# Designing a minibinder against a putative MobA-like protein

Alanine is the most distinctive residue of this site, recurring along a helical surface beside a short strand. The target is a putative MobA-like protein from Spongiibacter, possibly a single domain of it, and the binder is a 78-residue minibinder. All structures and binding outcomes here are computed, not measured.

Target sequence: MKVLALLLAAGQSRRFGEQDKRSVRMPDGGLLVNAMLRRLKKAGVEARVGIRRHDNIAPLLVGETIVCPRGQEGMGGTIADMLNDVMTDSALDAVMLMPADLPLIRVSTLAALAASASPERIVLPQCDGRQGHPVVFGRRFFPALSQLCGDRGGKAIITDHPECCDVIVVSDPGIYLDGDTPAAMAALLVQLSPKNR

Starting binder: SERERIREALLRPNDPSAAREKVRLLREVERQGRPLIELYRRLFEVAKELAAAQGRPLRQVLSEFFSGIGKFDPEAEQ

Modelled complex:
Amino acid sequence: MKVLALLLAAGQSRRFGEQDKRSVRMPDGGLLVNAMLRRLKKAGVEARVGIRRHDNIAPLLVGETIVCPRGQEGMGGTIADMLNDVMTDSALDAVMLMPADLPLIRVSTLAALAASASPERIVLPQCDGRQGHPVVFGRRFFPALSQLCGDRGGKAIITDHPECCDVIVVSDPGIYLDGDTPAAMAALLVQLSPKNR
Amino acid sequence: SERERIREALLRPNDPSAAREKVRLLREVERQGRPLIELYRRLFEVAKELAAAQGRPLRQVLSEFFSGIGKFDPEAEQ
Repeated sequence: MKVLALLLAAGQSRRFGEQDKRSVRMPDGGLLVNAMLRRLKKAGVEARVGIRRHDNIAPLLVGETIVCPRGQEGMGGTIADMLNDVMTDSALDAVMLMPADLPLIRVSTLAALAASASPERIVLPQCDGRQGHPVVFGRRFFPALSQLCGDRGGKAIITDHPECCDVIVVSDPGIYLDGDTPAAMAALLVQLSPKNR
Repeated sequence: SERERIREALLRPNDPSAAREKVRLLREVERQGRPLIELYRRLFEVAKELAAAQGRPLRQVLSEFFSGIGKFDPEAEQ
């Protein structure tokens, strides 16, 4: 079973104001995007990072990148560009769609979702009755993912195939606690102290 | 064996000693430098056997194991 995480970092968040969300620093001073890549590596999940053309963040990233020209369309454009790059690998069984703004996501959650993957199914995490990210899509869904456009993510594919969806309950609210504003992100980053967890 | 420890933890999902064993398994994988996905793939094989033997959905067996695991995640604390 070969699973590849796709870290969706080519878009821009207008609700984050003038700041680039991808330049957010963890309490240890490292980039949030790189911390998420390190968690994927610790979980044993290979990853690719979607970036823009001529992206000034690219030299700072510690992972392999895919240029996503349609990333400015929104999430759907980023996903489609990344899928068209990686779906040529016939050994690839599933992709894990990973938003770039989950500062609290745990290594154990990433490993559990990836270990549940299959070519025919969709895997979602749930915590406290709330579903979240990342979402794992089996290769059956690669054609649909490669045709996404605009600001639409994989939600329609999930909604259209409820019989293919597997929900894994985890004790990790990091699956839905995103930092979509600087204030929200700062509040989440405070929670990374060992004394508070 | 690691397989038997996984089976023990899956058999008693509400037992506090099972919760401690889940954490010990995770810490041992970390100490050994092994990718965590390898432990979880073995867990899934054992969980399939137990789900079939108990006549229970595999998803329920897995979800009972993973509830509480999120408290131990060394990367999330660093």

At the start, the binder's third helix lays Leu36, Ile37, Tyr40, Arg41 and Phe44 against the target's helical surface. Its fourth helix brings Arg59, Ser63 and Phe66 to the target's strand around Asp166 to Val169. Each mutant is a substitution in the binder, made on the incumbent, the best design so far, and compared with it.

## 1. Ile37→Asp

Q: What does an acid do at position 37?

A: The mutant is expected to be a weaker binder. Ile37 rests against the target's Ala43, Gly44, Ala114 and Ala115, with a hydrogen bond between its backbone and that of Ala43. With aspartate, no reliable pose emerges. These small neighbours probably cannot compensate a buried charge.

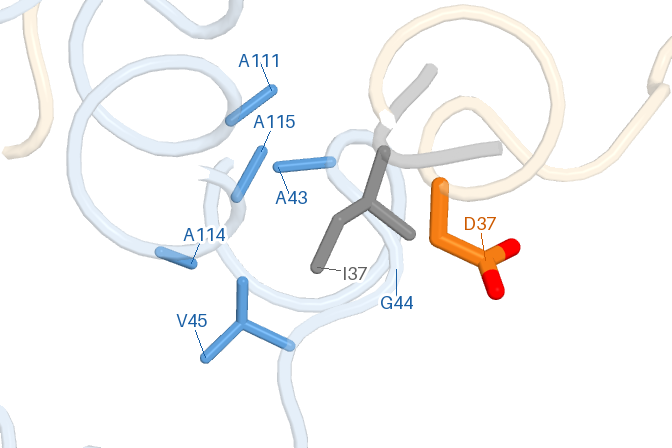
Ile37→Asp, overlaid on the earlier pose near Ala43, Gly44 and Ala115, with the old side chain gray, the new one orange and target residues blue. Here and below, any dashes link polar atoms that lie close in one sampled model; some don't hold up in repeat predictions, and the text doesn't count them.

## 2. Leu36→Ala

Q: How does trimming this leucine affect the design?

A: By the model, binding becomes less likely. Leu36 covers the target's Val107, Ser108 and Ala111, whereas the alanine mutant cannot be placed with confidence. A methyl group is presumably too short to fill that space.

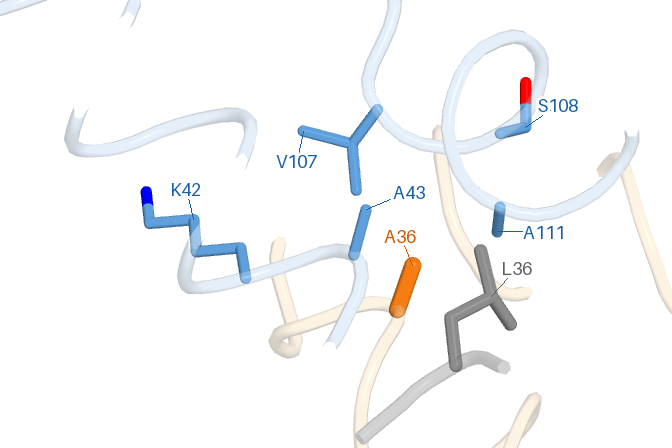
Leu36→Ala beside the target's Val107, Ser108 and Ala111.

## 3. Ser63→Tyr

Q: What comes of an aromatic ring facing the target's strand?

A: A weaker binder is expected. Ser63 touches the target's Val169 and hydrogen-bonds to its backbone, but the mutant's placement is uncertain. Tyrosine carries its hydroxyl much farther out, and its ring may crowd this close approach.

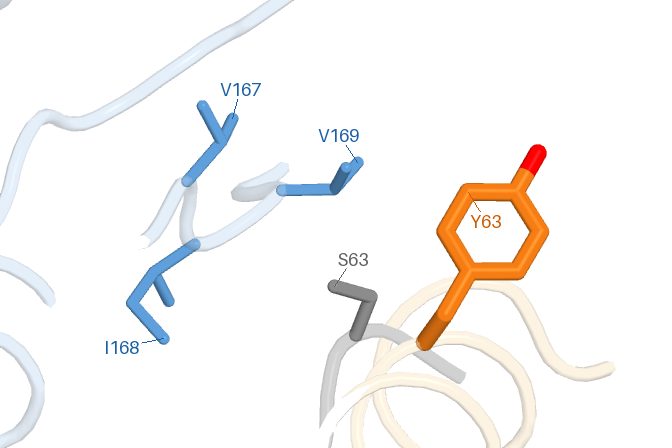
Ser63→Tyr with the target's Val167, Ile168 and Val169.

## 4. Ile37→Val

Q: What if position 37 stays branched and nonpolar but loses a carbon?

A: This mutant is less likely to bind, by the model. Isoleucine's fit against the target's Ala43, Gly44, Ala114 and Ala115 gives way to an unresolved pose, suggesting that reach matters as well as hydrophobicity.

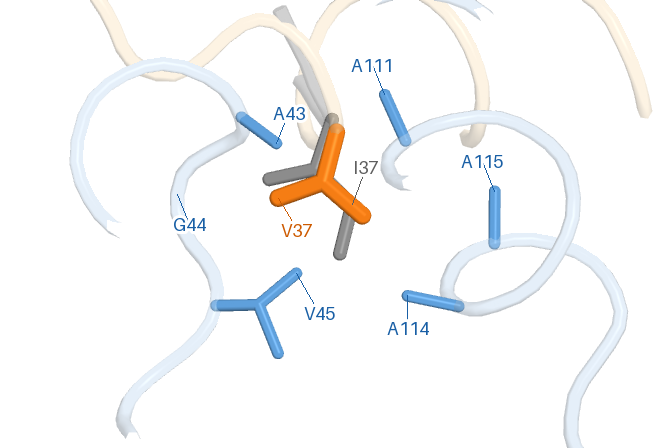
Ile37→Val among the target's Ala43, Gly44, Ala114 and Ala115.

## 5. Ile37→Tyr

Q: How does a larger residue fare in the same place?

A: It is expected to make a weaker binder, again without a dependable pose. The ring may be too bulky for the space by the target's Ala43 and Ala114. Together, these substitutions point to a need for isoleucine's size and shape.

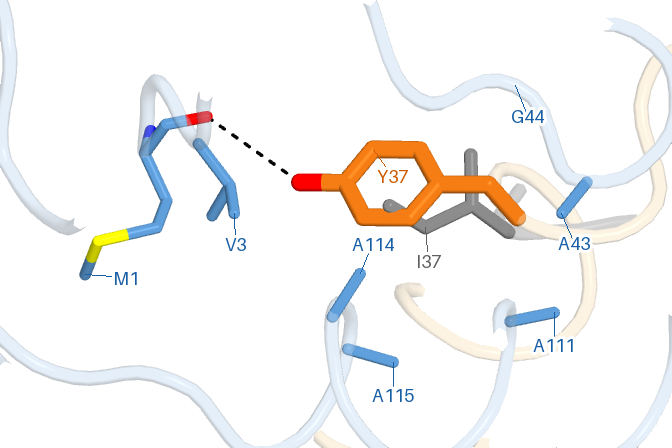
Ile37→Tyr near the target's Met1, Ala43, Ala114 and Ala115.

## 6. Arg41→Met

Q: What happens when a long side chain here is uncharged?

A: The model makes binding less likely. Arg41 lies against the target's Ala115 and hydrogen-bonds to the backbone of Met1, while the mutant has no well-defined position. Methionine cannot donate that bond, a plausible cause.

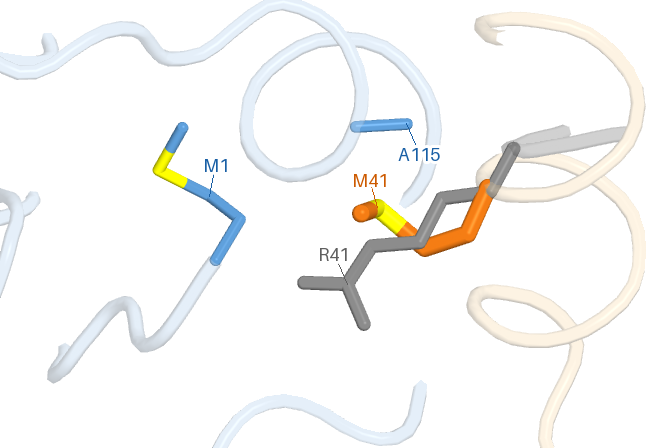
Arg41→Met beside the target's Met1 and Ala115.

## 7. Phe44→Tyr

Q: What does adding a hydroxyl to this ring do?

A: The mutant is expected to be a much stronger binder and becomes the incumbent. Phe44 touches the target's Ala115 and Ser116, and tyrosine keeps only Ser116. Elsewhere, binder Tyr40 gains a hydrogen bond to target Ser108, and binder Leu62 and Ser67 meet target Ile168 and Val169, respectively. Binder Leu36 leaves target Val107. The benefit may come from this wider resettling.

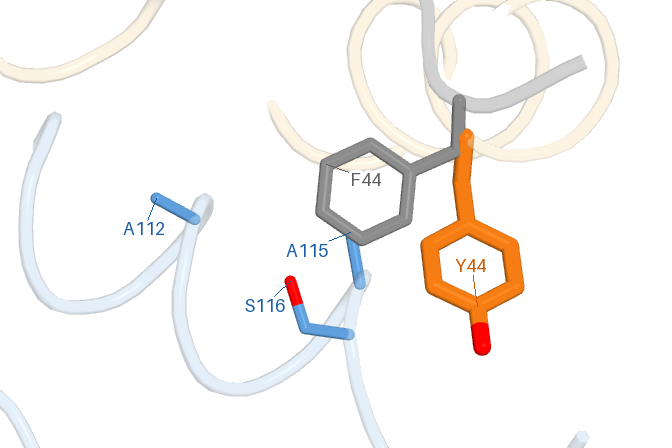
Phe44→Tyr with the target's Ala112, Ala115 and Ser116.

## 8. Pro74→Glu

Q: How does the binder's tail respond to glutamate in place of proline?

A: Binding is far less likely, by the model. Pro74 has no lasting contact with the target, yet the mutant cannot be docked convincingly. Contacts do not explain this, though proline's rigidity may help shape the loop.

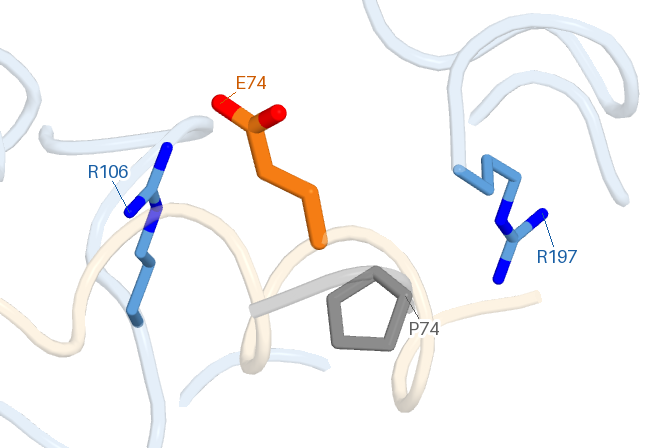
Pro74→Glu, overlaid on the earlier pose, with the target's Arg106 and Arg197.

## 9. Arg59→Lys

Q: What follows from exchanging one positive residue for another?

A: A much weaker binder is expected. In the incumbent, Arg59 only grazes the target's Asp166, Val167 and Ile168. Lysine forms a salt bridge with Asp166 but also approaches the target's positive Arg121, and binder Leu36 regains target Val107. Repulsion may offset the bridge. These contacts also resemble the starting design's, hinting at a return to that arrangement.

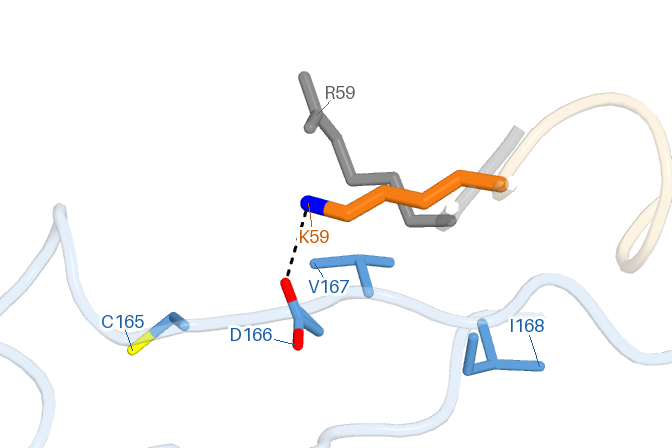
Arg59→Lys beside the target's Asp166, Val167 and Ile168.

## 10. Glu77→Arg

Q: What does reversing a charge near the binder's end do?

A: It leaves the design much less likely to bind, by the model. Glu77 just brushes the target's Arg197, whereas arginine lies against it. Bringing like charges together probably costs more than the added contact returns.

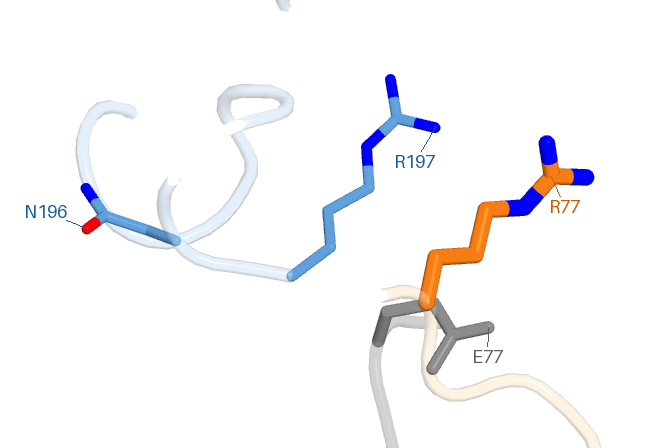
Glu77→Arg near the target's Asn196 and Arg197.

## 11. Tyr40→Leu

Q: How does an aliphatic side chain serve at position 40?

A: The mutant is expected to be a far weaker binder. Tyr40 spreads over the target's Ser108, Ala111 and Ala112 and hydrogen-bonds to Ser108. Leucine yields no trustworthy pose, perhaps because it lacks both the flat ring and the hydroxyl.

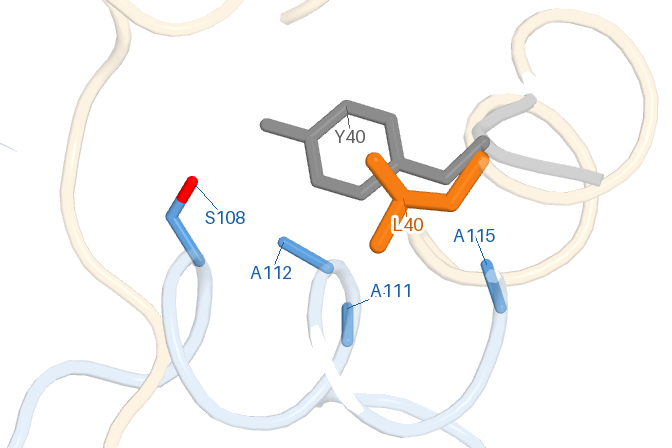
Tyr40→Leu, overlaid on the earlier pose, with the target's Ser108, Ala111 and Ala112.

## 12. Tyr40→Asp

Q: And a short, charged one?

A: By the model, binding is much less likely, and the pose is left in doubt. Aspartate can accept hydrogen bonds, but it probably falls short of the target's Ser108 and covers Ala111 and Ala112 poorly.

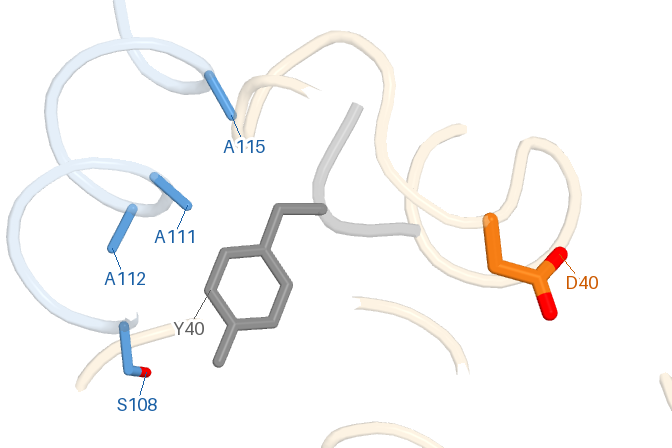
Tyr40→Asp, overlaid on the earlier pose, by the target's Ser108, Ala111 and Ala112.

## 13. Gly68→Val

Q: What happens when this glycine in the fourth helix gains a side chain?

A: The expected result is a much weaker binder. Gly68 skims the target's Ser171, valine makes no consistent contact, and binder Tyr40 loses its hydrogen bond to target Ser108. A branched residue may distort the helix end and shift the interface.

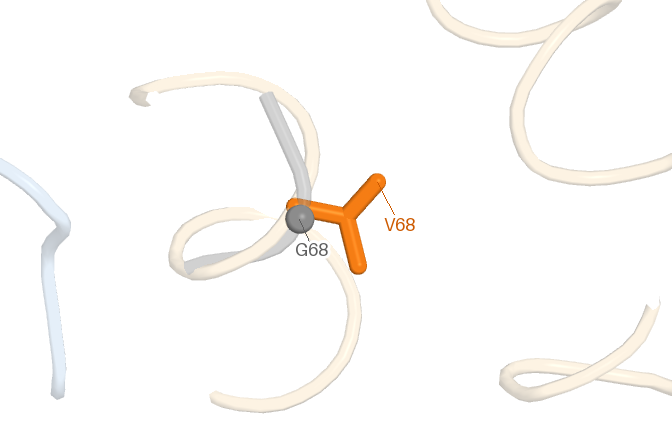
Gly68→Val, with no target residue close enough to be drawn.

## 14. Tyr40→His

Q: How does a smaller, polar ring compare with tyrosine?

A: The mutant is far less likely to bind, by the model, and settles into no clear pose. Like leucine and aspartate, histidine presumably cannot both cover the target's Ala111 and Ala112 and bond to Ser108.

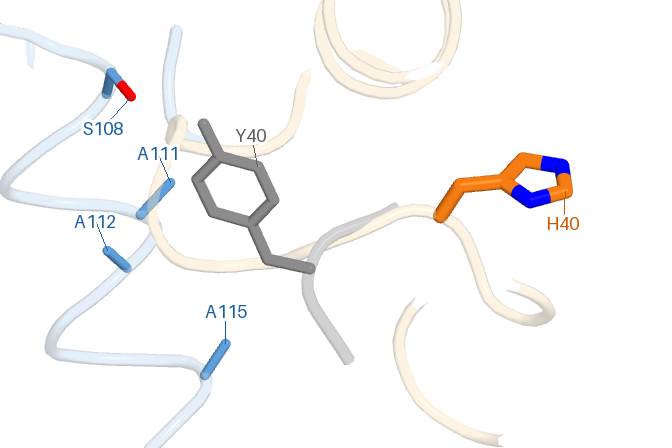
Tyr40→His, overlaid on the earlier pose, near the target's Ser108, Ala111 and Ala112.

## 15. Ile37→Asp

Q: What does this substitution do now that Tyr44 is present?

A: A far weaker binder is expected. The pose changes: where Ile37 meets the target's Ala43 patch, Asp37 instead forms a salt bridge with target Arg130 and touches Tyr176. The charge finds a partner, apparently at the cost of the original fit.

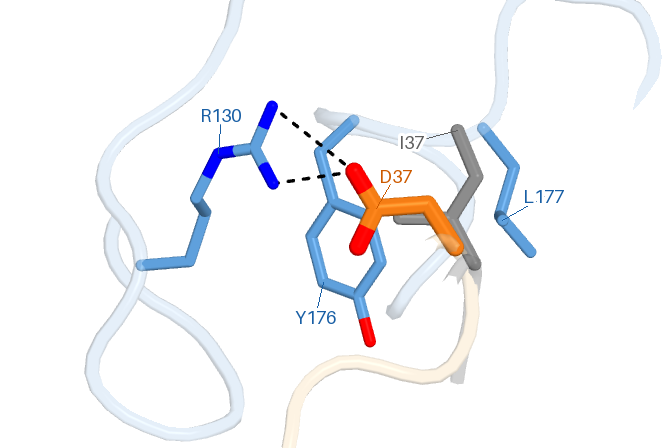
Ile37→Asp, with the old binder laid onto the new pose, beside the target's Arg130, Tyr176 and Leu177.

## 16. Arg59→Ser

Q: What about a small, neutral residue at position 59?

A: This mutant is more likely to bind, by the model, and takes over as incumbent. Like arginine, serine only skirts the target's Asp166, Val167 and Ile168, so contacts do not explain the gain. Shedding a long, positive side chain near target Arg121 may help, consistent with the lysine result.

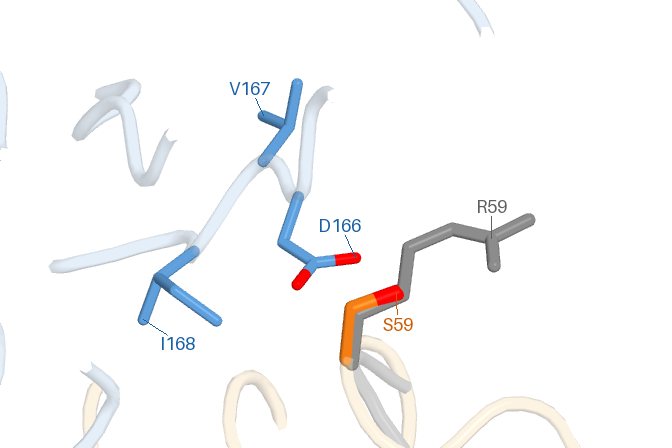
Arg59→Ser with the target's Asp166, Val167 and Ile168.

## 17. Val23→Ala

Q: What does shortening a residue in the second helix change?

A: The mutant is expected to bind about as well as the incumbent, which stays. Neither side chain makes steady contact with the target, and the fold seems to tolerate either.

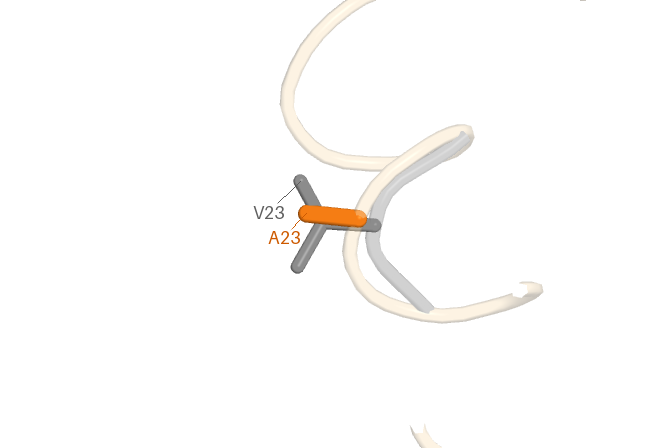
Val23→Ala, with no target residue near enough to show.

## 18. Tyr44→Val

Q: What if position 44 has no ring?

A: The mutant is expected to be a stronger binder and replaces the incumbent. Tyrosine touches the target's Ser116, while valine sits against Ala115. A compact side chain may fit more easily, but size cannot be the whole story, since tyrosine outperforms the smaller phenylalanine.

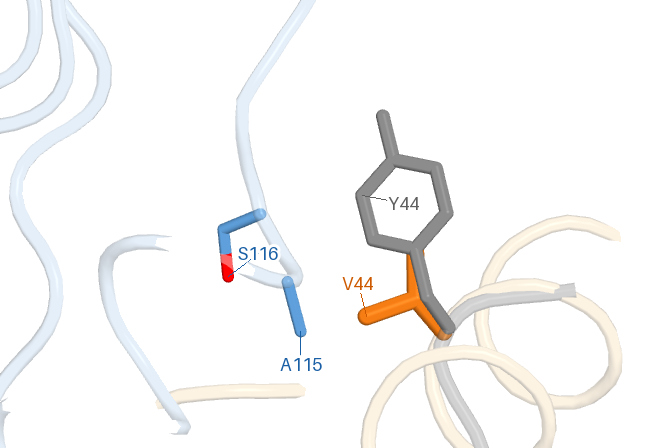
Tyr44→Val beside the target's Ala115 and Ser116.

## The final design

The best design carries Phe44→Val + Arg59→Ser relative to the start. It is expected to be a much stronger binder, and its modelled interface is confident.

Final binder: SERERIREALLRPNDPSAAREKVRLLREVERQGRPLIELYRRLVEVAKELAAAQGRPLSQVLSEFFSGIGKFDPEAEQ

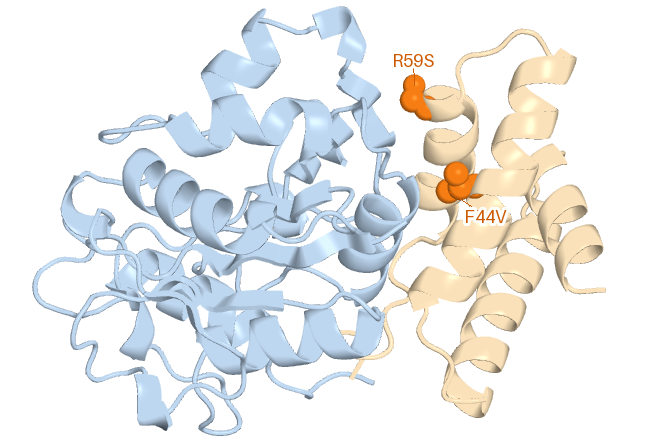
The whole final complex, with the target pale blue, the binder pale orange and the side chains that differ from the start as orange spheres.

## What this target wants

The predictions favor closely fitted side chains on the binder's third helix. Leu36 covers the target's Ala111, Ile37 fits among Ala43, Gly44, Ala114 and Ala115, and Tyr40 offers a ring to Ala111 and Ala112 and a hydrogen bond to Ser108. Arg41 bonds to the target's Met1 backbone, and valine does best of the residues tried at 44.

Along the target's strand, they favor small polar residues at binder positions 59 and 63, with Ser63 bonding to the backbone of target Val167 and Val169. Binder Leu62, Phe66 and Ser67 add packing, and binder Glu75 pairs with target Arg38, though these positions are untested.

The predictions argue against resizing Ile37, placing acids at 37 or 40, adding bulk at 63 or 68, exchanging Pro74 for glutamate, and bringing positive charge near the target's Arg121 or Arg197.